Researcher: The target is a bacterial phage-related protein, or possibly one domain of it: MKIELKIIEYVADFLNDLPAELYARCVKKLKLFEEYGFFLTNTDLKKINKNLWELRTKNTRILMGKTGDTIWAVHAFYKKTNKTPKKEIDLAGKRLEKLKK

The starting design is a 67-residue minibinder: MSPESPEEEEEEEEIELLFLLFFEEDEELFAIAALMAKGRKPKKSEEMSFSDFFRQLIRNLRKALSQ

Modelled complex:
């Protein structure tokens, strides 16, 4: 099943500021998610809560939320620990709420 | 060669397919290609589809390879 994936400007800017290898890994992982969706394994995709998922790369995390039939990448950050900090989750949740109208 | 040719769009789709096919065999080539395309971002973000973002990346890569 194809995923309708969109990214907000913040995430696009984050990607464009990454070093080349990290940029390549993030773009590759996003493309894989667009193609395979929720068939990705737990090493690539983790559910954070009811409406948020975390797409994982070696050194970055991308938080995504669902609105209707669309998945939005609403936040991205460098990985510092195995547990996603609450601040990042809260920010992603706020941005997702704004998209829901 | 015509600048209005649909060949440019076909070439971008072929590069996209090759990019995906070589993903597992040559991660270094993938990183080099992404580096060559880096620095281009959508100028208007009214609707920022990942498909459009990725297509712009492939178009930038194609232009870099044509030089």
């Amino acid at each position: 099943m194809k995923i309708e994936l969109k990214i907000i400007e913040y995430v696009a800017d984050f990607l464009n500021d990454l070093p080349a290898e990290l940029y390549a890994r993030c773009v590759k992982k996003l493309k894989l998610f667009e193609e395979y969706g929720f068939f990705l394994t737990n090493t690539d995709l983790k559910k954070i809560n009811k409406n948020l998922w975390e797409l994982r790369t070696k050194n970055t995390r991308i938080l995504m939320g669902k609105t209707g039939d669309t998945i939005w990448a609403v936040h991205a950050f460098y990985k510092k620990t195995n547990k996603t900090p609450k601040k990042e989750i809260d920010l992603a949740g706020k941005r997702l709420e704004k998209l829901k109208k | 060669m015509s600048p209005e040719s649909p060949e440019e769009e076909e070439e971008e789709e072929e590069i996209e397919l090759l990019f995906l096919l070589f993903f597992e065999e040559d991660e270094e080539l993938f990183a080099i290609a992404a580096l060559m395309a880096k620095g281009r971002k959508p100028k208007k973000s009214e609707e920022m589809s990942f498909s459009d973002f990725f297509r712009q990346l492939i178009r930038n890569l194609r232009k870099a390879l044509s030089q």

Modeller: All structures here are computed, and the effect of each substitution is inferred from those predictions rather than measured.

Researcher: What does F30R do, in the binder's second helix?

Modeller: The modelled interface deteriorates, so the starting design remains the parent. F30 lies against the target's A24 and K28, whereas the variant has no reliable placement. Arginine probably suits this spot poorly because it trades a nonpolar ring for a positive charge near a lysine.

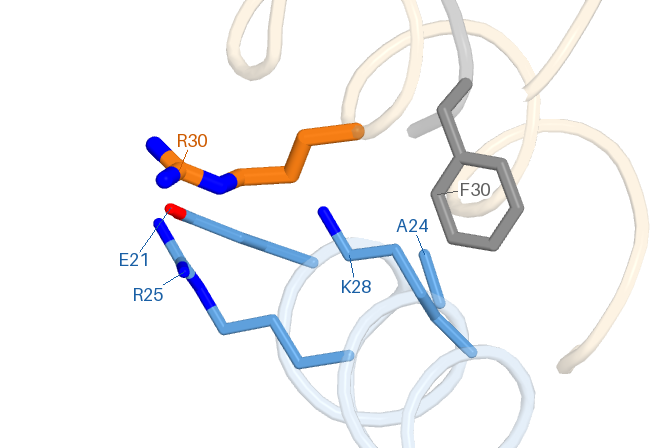
F30R overlaid on the parent's pose near target E21, A24, R25 and K28, with the old side chain gray, the new one orange and target residues blue. Each close-up shows one of several predicted models, with close polar atoms joined by dashes; only those that persist from model to model count as bonds in the text.

Researcher: And L20I, in the first helix?

Modeller: It is predicted to be tolerated, with no clear gain, so the parent stays. Both side chains rest against target K31, and the variant adds a hydrogen bond from its backbone to target K28. Either isomer seems able to cover the lysine's hydrocarbon stem.

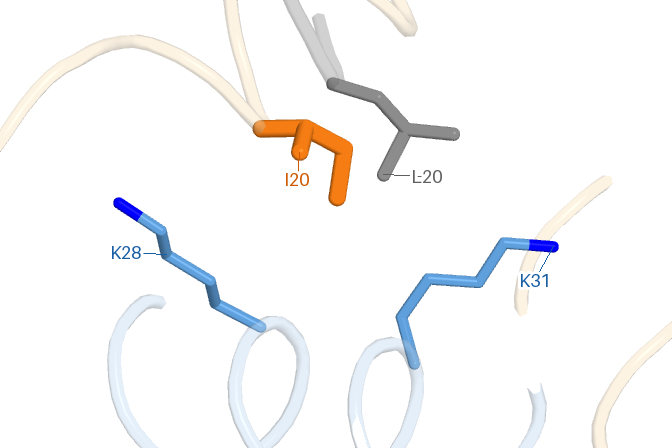
L20I beside target K28 and K31.

Researcher: What about S49M, in the binder's strand?

Modeller: The calculation disfavors it, and it is dropped. S49 only grazes the target's L5 and K6, yet with methionine the binder's position becomes uncertain. Such faint contacts don't explain the loss, though a longer side chain might disturb the neighboring backbone pairing with the target.

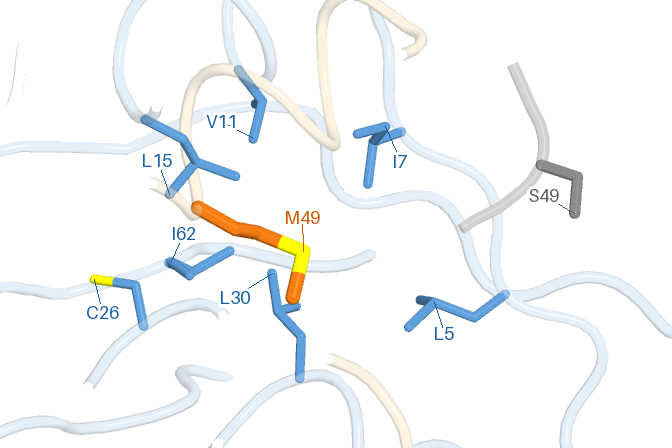
S49M overlaid on the parent's pose, with target L5, I7, L15 and L30 among the residues drawn.

Researcher: How does F22M fare, in the loop after the first helix?

Modeller: The modelled interface improves, and this variant becomes the parent. F22 has no consistent contact, while M22 hydrogen-bonds through its backbone to target K28. Binder A31 also reaches target A20, and binder K41 reaches target D13. Since the new bond uses the backbone, methionine may help indirectly, by letting the loop settle differently.

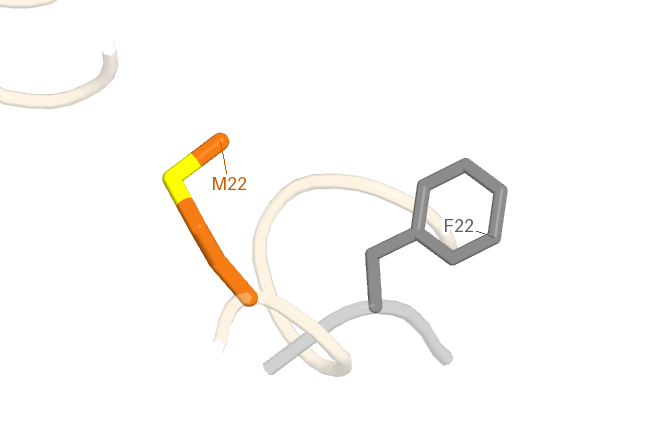
F22M, with no target residue close enough to be drawn.

Researcher: Suppose E27I, E47D and M48E come together, in the second helix and the strand.

Modeller: They are predicted to be severely damaging and are discarded. In the parent, E27 forms a salt bridge with target R25, E47 touches target W72, and M48 lies against target I7 while pairing with its backbone. The variant finds no dependable pose. Losing the salt bridge or putting charge beside I7 could each hurt, but their effects can't be separated.

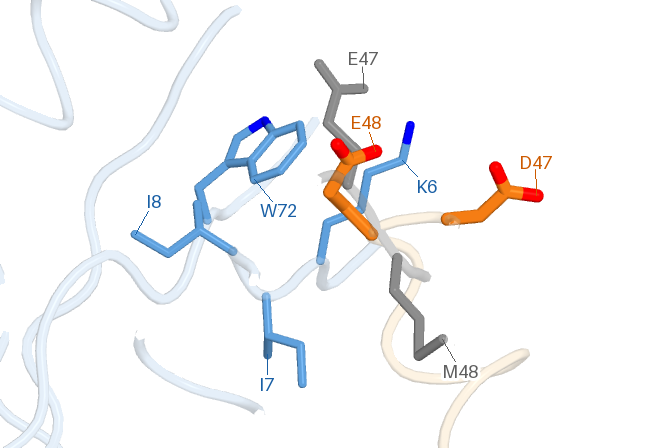
M48E and E47D near target K6, I7, I8 and W72.

Researcher: What of S49M with F50M and F53M, reaching into the third helix?

Modeller: The modelled interface deteriorates sharply, leaving no credible pose, and the parent stands. F50 normally sits against the target's L5, L30, K31 and E34, and F53 against its I7 and L15. Flexible methionines may fill this largely nonpolar surface less well than rings, although S49M is already unfavorable alone.

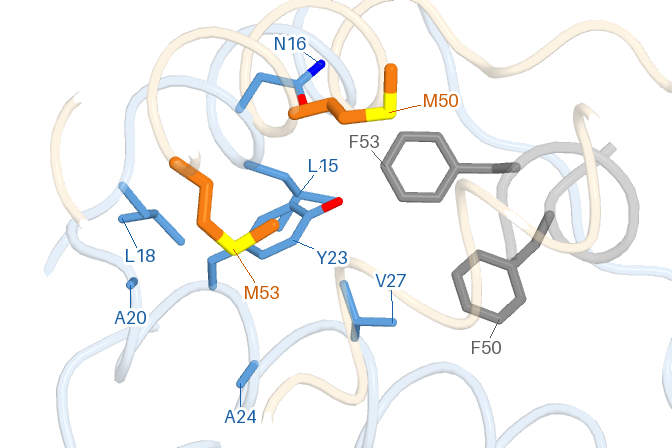
F53M and F50M overlaid on the parent's pose, near target L15, N16, Y23 and V27.

Researcher: How about F19E, P42F and F50W, in the first helix, a loop and the third helix?

Modeller: This combination is strongly disfavored by the calculation and is set aside. The parent has F19 against target V27 and K28, P42 against target A12, and F50 paired with the backbone of target L5. The variant cannot be placed with confidence. Charge beside V27, a loop without its proline or an oversized ring could each be responsible.

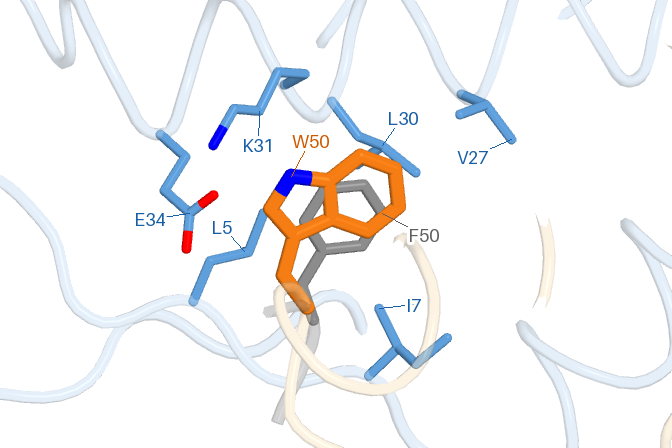
F50W among target L5, I7, V27, L30, K31 and E34.

Researcher: And K44V and E47Y, in the loop and strand, together with F53Y?

Modeller: These are predicted to be advantageous, and all three enter the parent. K44 hardly reaches target E9, whereas V44 sits against target A12. Y47 extends the contact with target W72 to K6 and I8. Y53 keeps target I7, gives up L15, and hydrogen-bonds to N16 and Y23. Binder E46 also gains backbone pairing with target E9. Broader nonpolar coverage and longer pairing plausibly help, but no single substitution can take the credit.

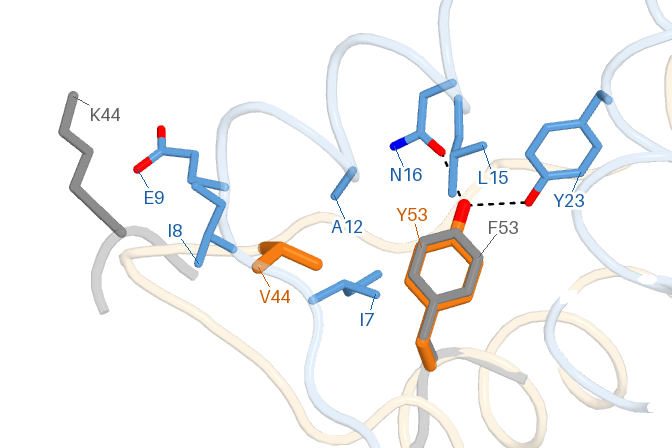
F53Y and K44V near target I7, E9, A12, N16 and Y23.

Researcher: What happens with M48F, in the strand?

Modeller: The modelled interface deteriorates greatly, so M48 stays. The parent's backbone hydrogen bond to target I7 disappears, and F48 merely brushes target L5. The whole binder shifts, and its F19 leaves the target's A24, V27 and K28. A rigid ring may be incompatible with the strand's paired position.

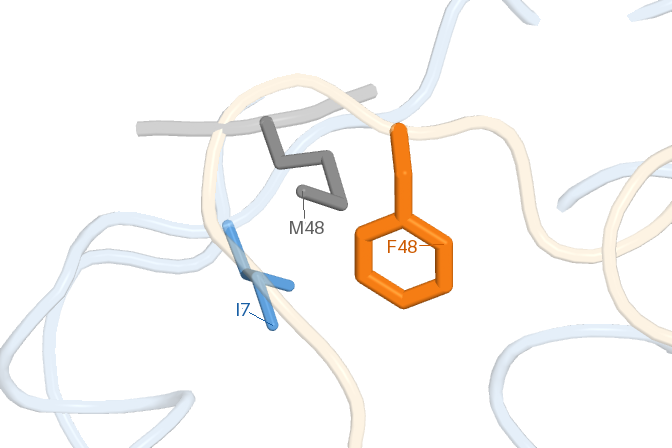
M48F beside target I7.

Researcher: What about K41R, in the loop after the second helix?

Modeller: The calculation is indifferent, and lysine is kept. Both residues lie against target N16 and Y23 and hydrogen-bond to the backbone of N16, with arginine also reaching that of target L18. Either long, positive side chain appears suited to these backbone oxygens.

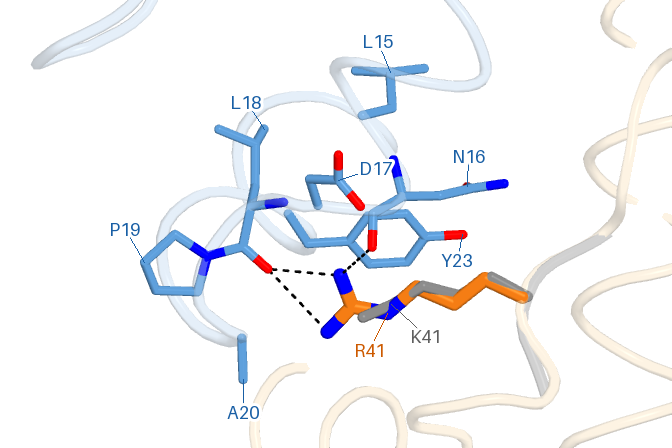
K41R near target N16, L18 and Y23.

Researcher: Take P42V, Y47S and Y53F together.

Modeller: They are predicted to be tolerated, without displacing the parent. V42 preserves the bond from the binder's backbone to target N16. S47 retains target W72 but loses K6 and I8. F53 gives up the tyrosine's hydrogen bonds while contacting target I7, A12, L15 and Y23. Neither the ring at 47 nor the hydroxyl at 53 therefore looks essential, although gains and losses may offset each other.

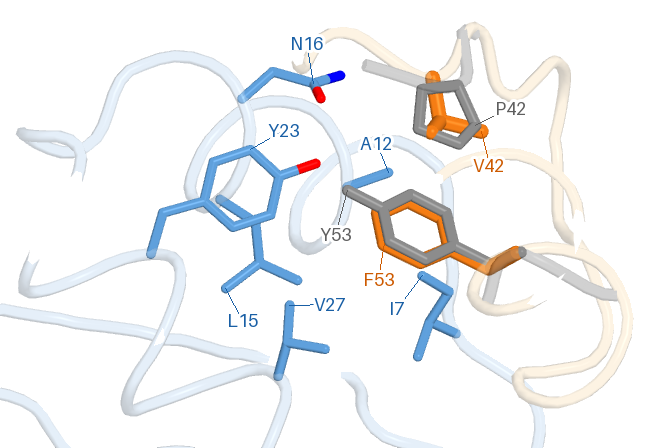
Y53F and P42V near target I7, A12, L15, N16 and Y23.

Researcher: What does L29F do, in the second helix?

Modeller: The modelled interface improves greatly, making this variant the parent. L29 touches target E21 and R25, while F29 lies against target A24 and R25. Binder E24 also gains a salt bridge with that arginine. A flat ring probably covers the small alanine and the arginine's side chain better than leucine does.

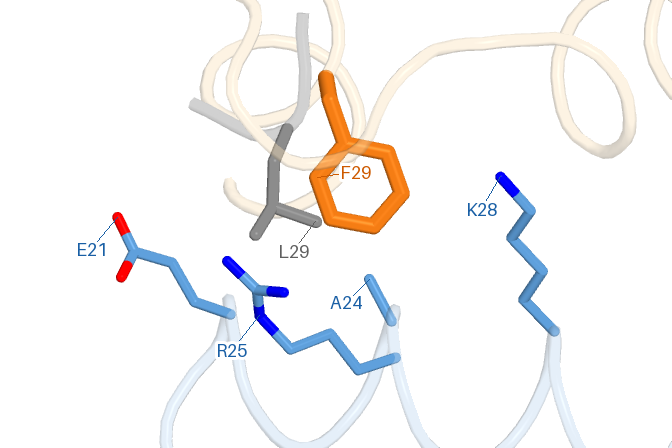
L29F near target E21, A24, R25 and K28.

Researcher: And K41S, S45H and E46L, all in the loop before the strand?

Modeller: The set is predicted to be highly damaging and is rejected. S41 still hydrogen-bonds to target N16 but loses the lysine's packing against N16 and Y23. H45, like the serine, scarcely meets target E9, and L46 loses the backbone pairing with E9. The loop seems to loosen at both ends, though the blame can't be assigned.

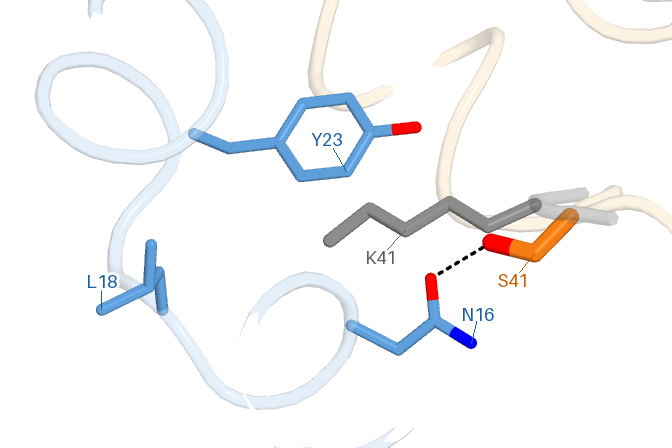
K41S near target N16, L18 and Y23.

Researcher: How does M36I fare, in the second helix?

Modeller: It is heavily disfavored by the calculation, so methionine remains. Both residues touch target Y23 and A24, so those contacts don't explain the result. Elsewhere, binder A37 leaves target A20, and binder E24 loses its salt bridge with target K28. Isoleucine branches close to the backbone, which may change how the helix sits.

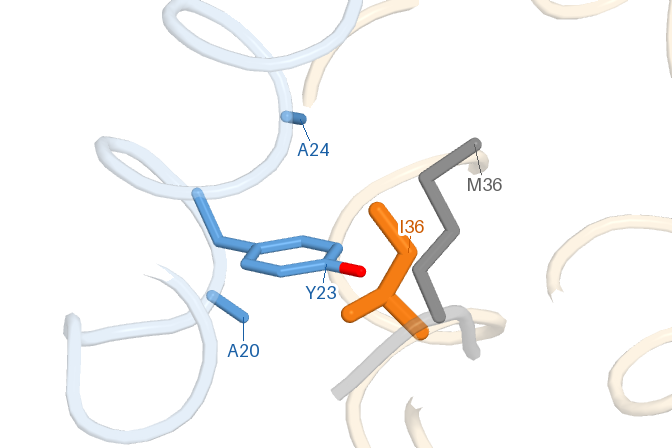
M36I beside target A20, Y23 and A24.

Researcher: And A33V, in the same helix?

Modeller: The modelled interface deteriorates substantially, and the parent is retained. A33 nestles against target A20, but V33 makes no lasting contact, and binder F29 loses target A24 and R25. The helices probably approach too closely here to accommodate valine's extra bulk.

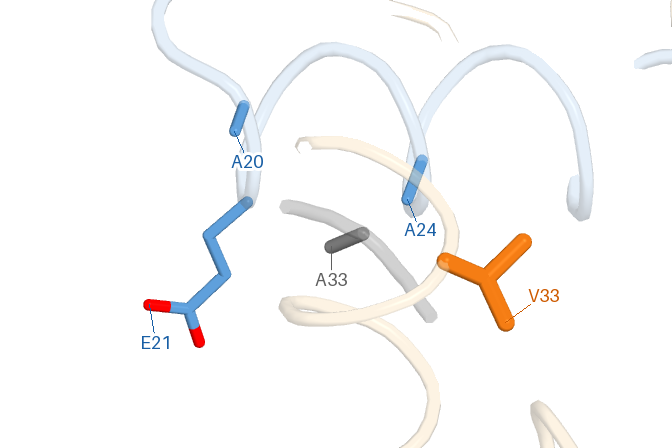
A33V near target A20, E21 and A24.

Researcher: What does K41R do on the present parent?

Modeller: It is again predicted to be tolerated, and is not adopted. Arginine keeps the lysine's contacts with target N16 and Y23 and adds the bond to the backbone of target L18, while binder E24 loses its salt bridge with target K28. The extra hydrogen bond brings no evident net benefit.

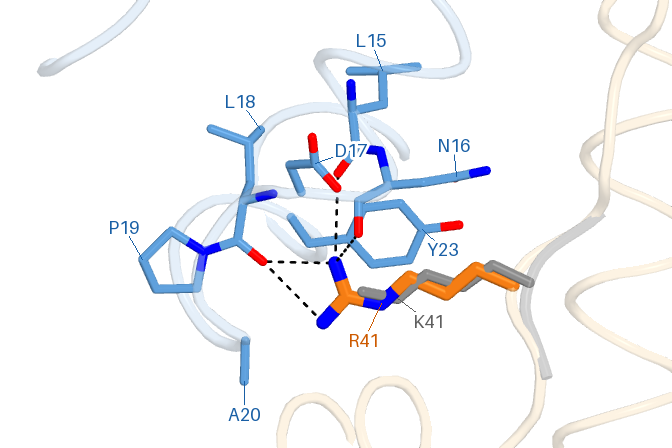
K41R on this parent, near target N16, L18 and Y23.

Researcher: What about E46G, just before the strand?

Modeller: The modelled interface is essentially unchanged, as is the parent. Glycine maintains the same hydrogen bonding to target E9, which uses the binder's backbone. The glutamate side chain thus seems dispensable, although the pairing is lost in the variant containing leucine here, so not every replacement is necessarily safe.

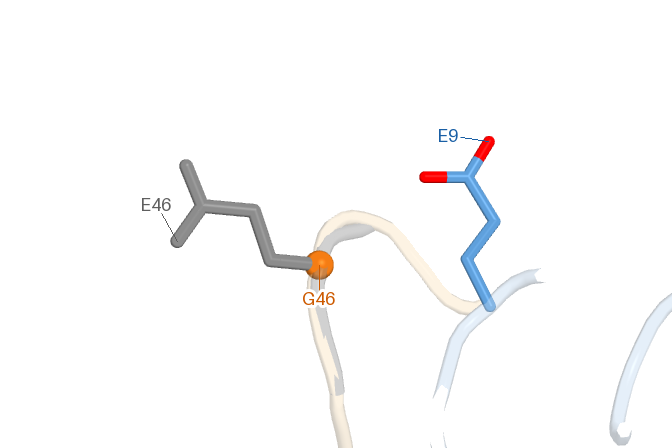
E46G beside target E9.

Researcher: And K41F, in the same loop?

Modeller: That is predicted to be very damaging, so K41 stays. Phenylalanine still touches target N16 but loses target Y23 and cannot hydrogen-bond to the N16 backbone. Together with the arginine and serine variants, this suggests the position needs both length and a hydrogen-bond donor.

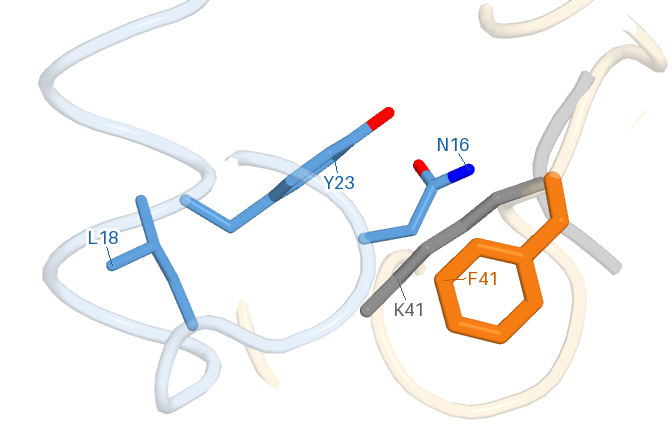
K41F near target N16, L18 and Y23.

Researcher: What happens with E24S, in the loop between the first two helices?

Modeller: The calculation disfavors it, and glutamate is kept. Binder E24 lies against target R25 and K28 and forms salt bridges with them, whereas S24 holds no stable contact. Binder F19 also loses target A24 and V27. Short, neutral serine presumably cannot engage this positive patch.

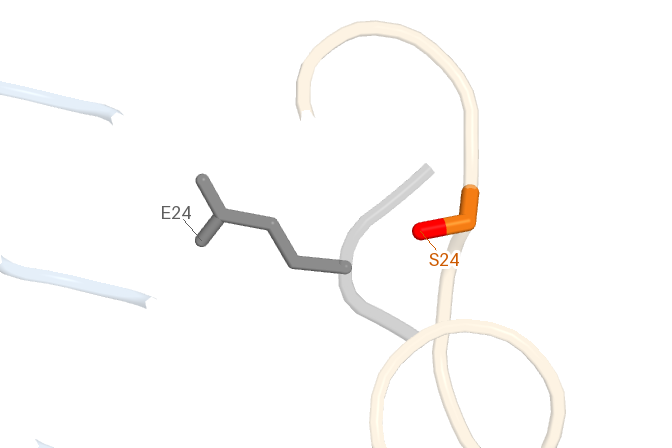
E24S with the old binder overlaid on the new pose, and no target residue close enough to be drawn.

Researcher: Which design comes out best overall?

Modeller: The one carrying F22M, L29F, K44V, E47Y and F53Y. Its interface is confidently modelled and predicted to be far better than the starting one: MSPESPEEEEEEEEIELLFLLMFEEDEEFFAIAALMAKGRKPKVSEYMSFSDYFRQLIRNLRKALSQ

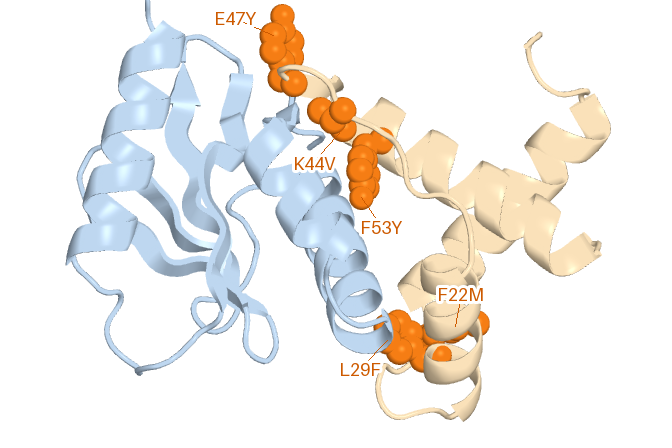
The final complex, with the target pale blue, the binder pale orange and side chains that differ from the start as orange spheres.

Researcher: What does this target want from a binder?

Modeller: The predictions favor nonpolar coverage of its helical face, combined with backbone pairing along its strand. On the helical face, they favor phenylalanine at binder position 29, against target A24 and R25, small alanine at 33 opposite target A20, and unbranched methionine at 36 against target Y23. Binder F19, F50 and an aromatic residue at 53 cover the surface around target I7, Y23 and V27, though their individual contributions are not isolated.

Along the strand, binder positions 46, 48 and 50 pair with target E9, I7 and L5, with methionine preferred at 48 and serine at 49. The favored polar anchors are binder E24, facing target R25 and K28, and lysine or arginine at 41, reaching the backbone of target N16. Methionine is preferred to phenylalanine at 22, while positions 20 and 46 allow some latitude.

The calculations argue against arginine at binder position 30, branching near the backbone at 33 or 36, phenylalanine at 41 or 48, methionine at 49, and removing the negative charge at 24.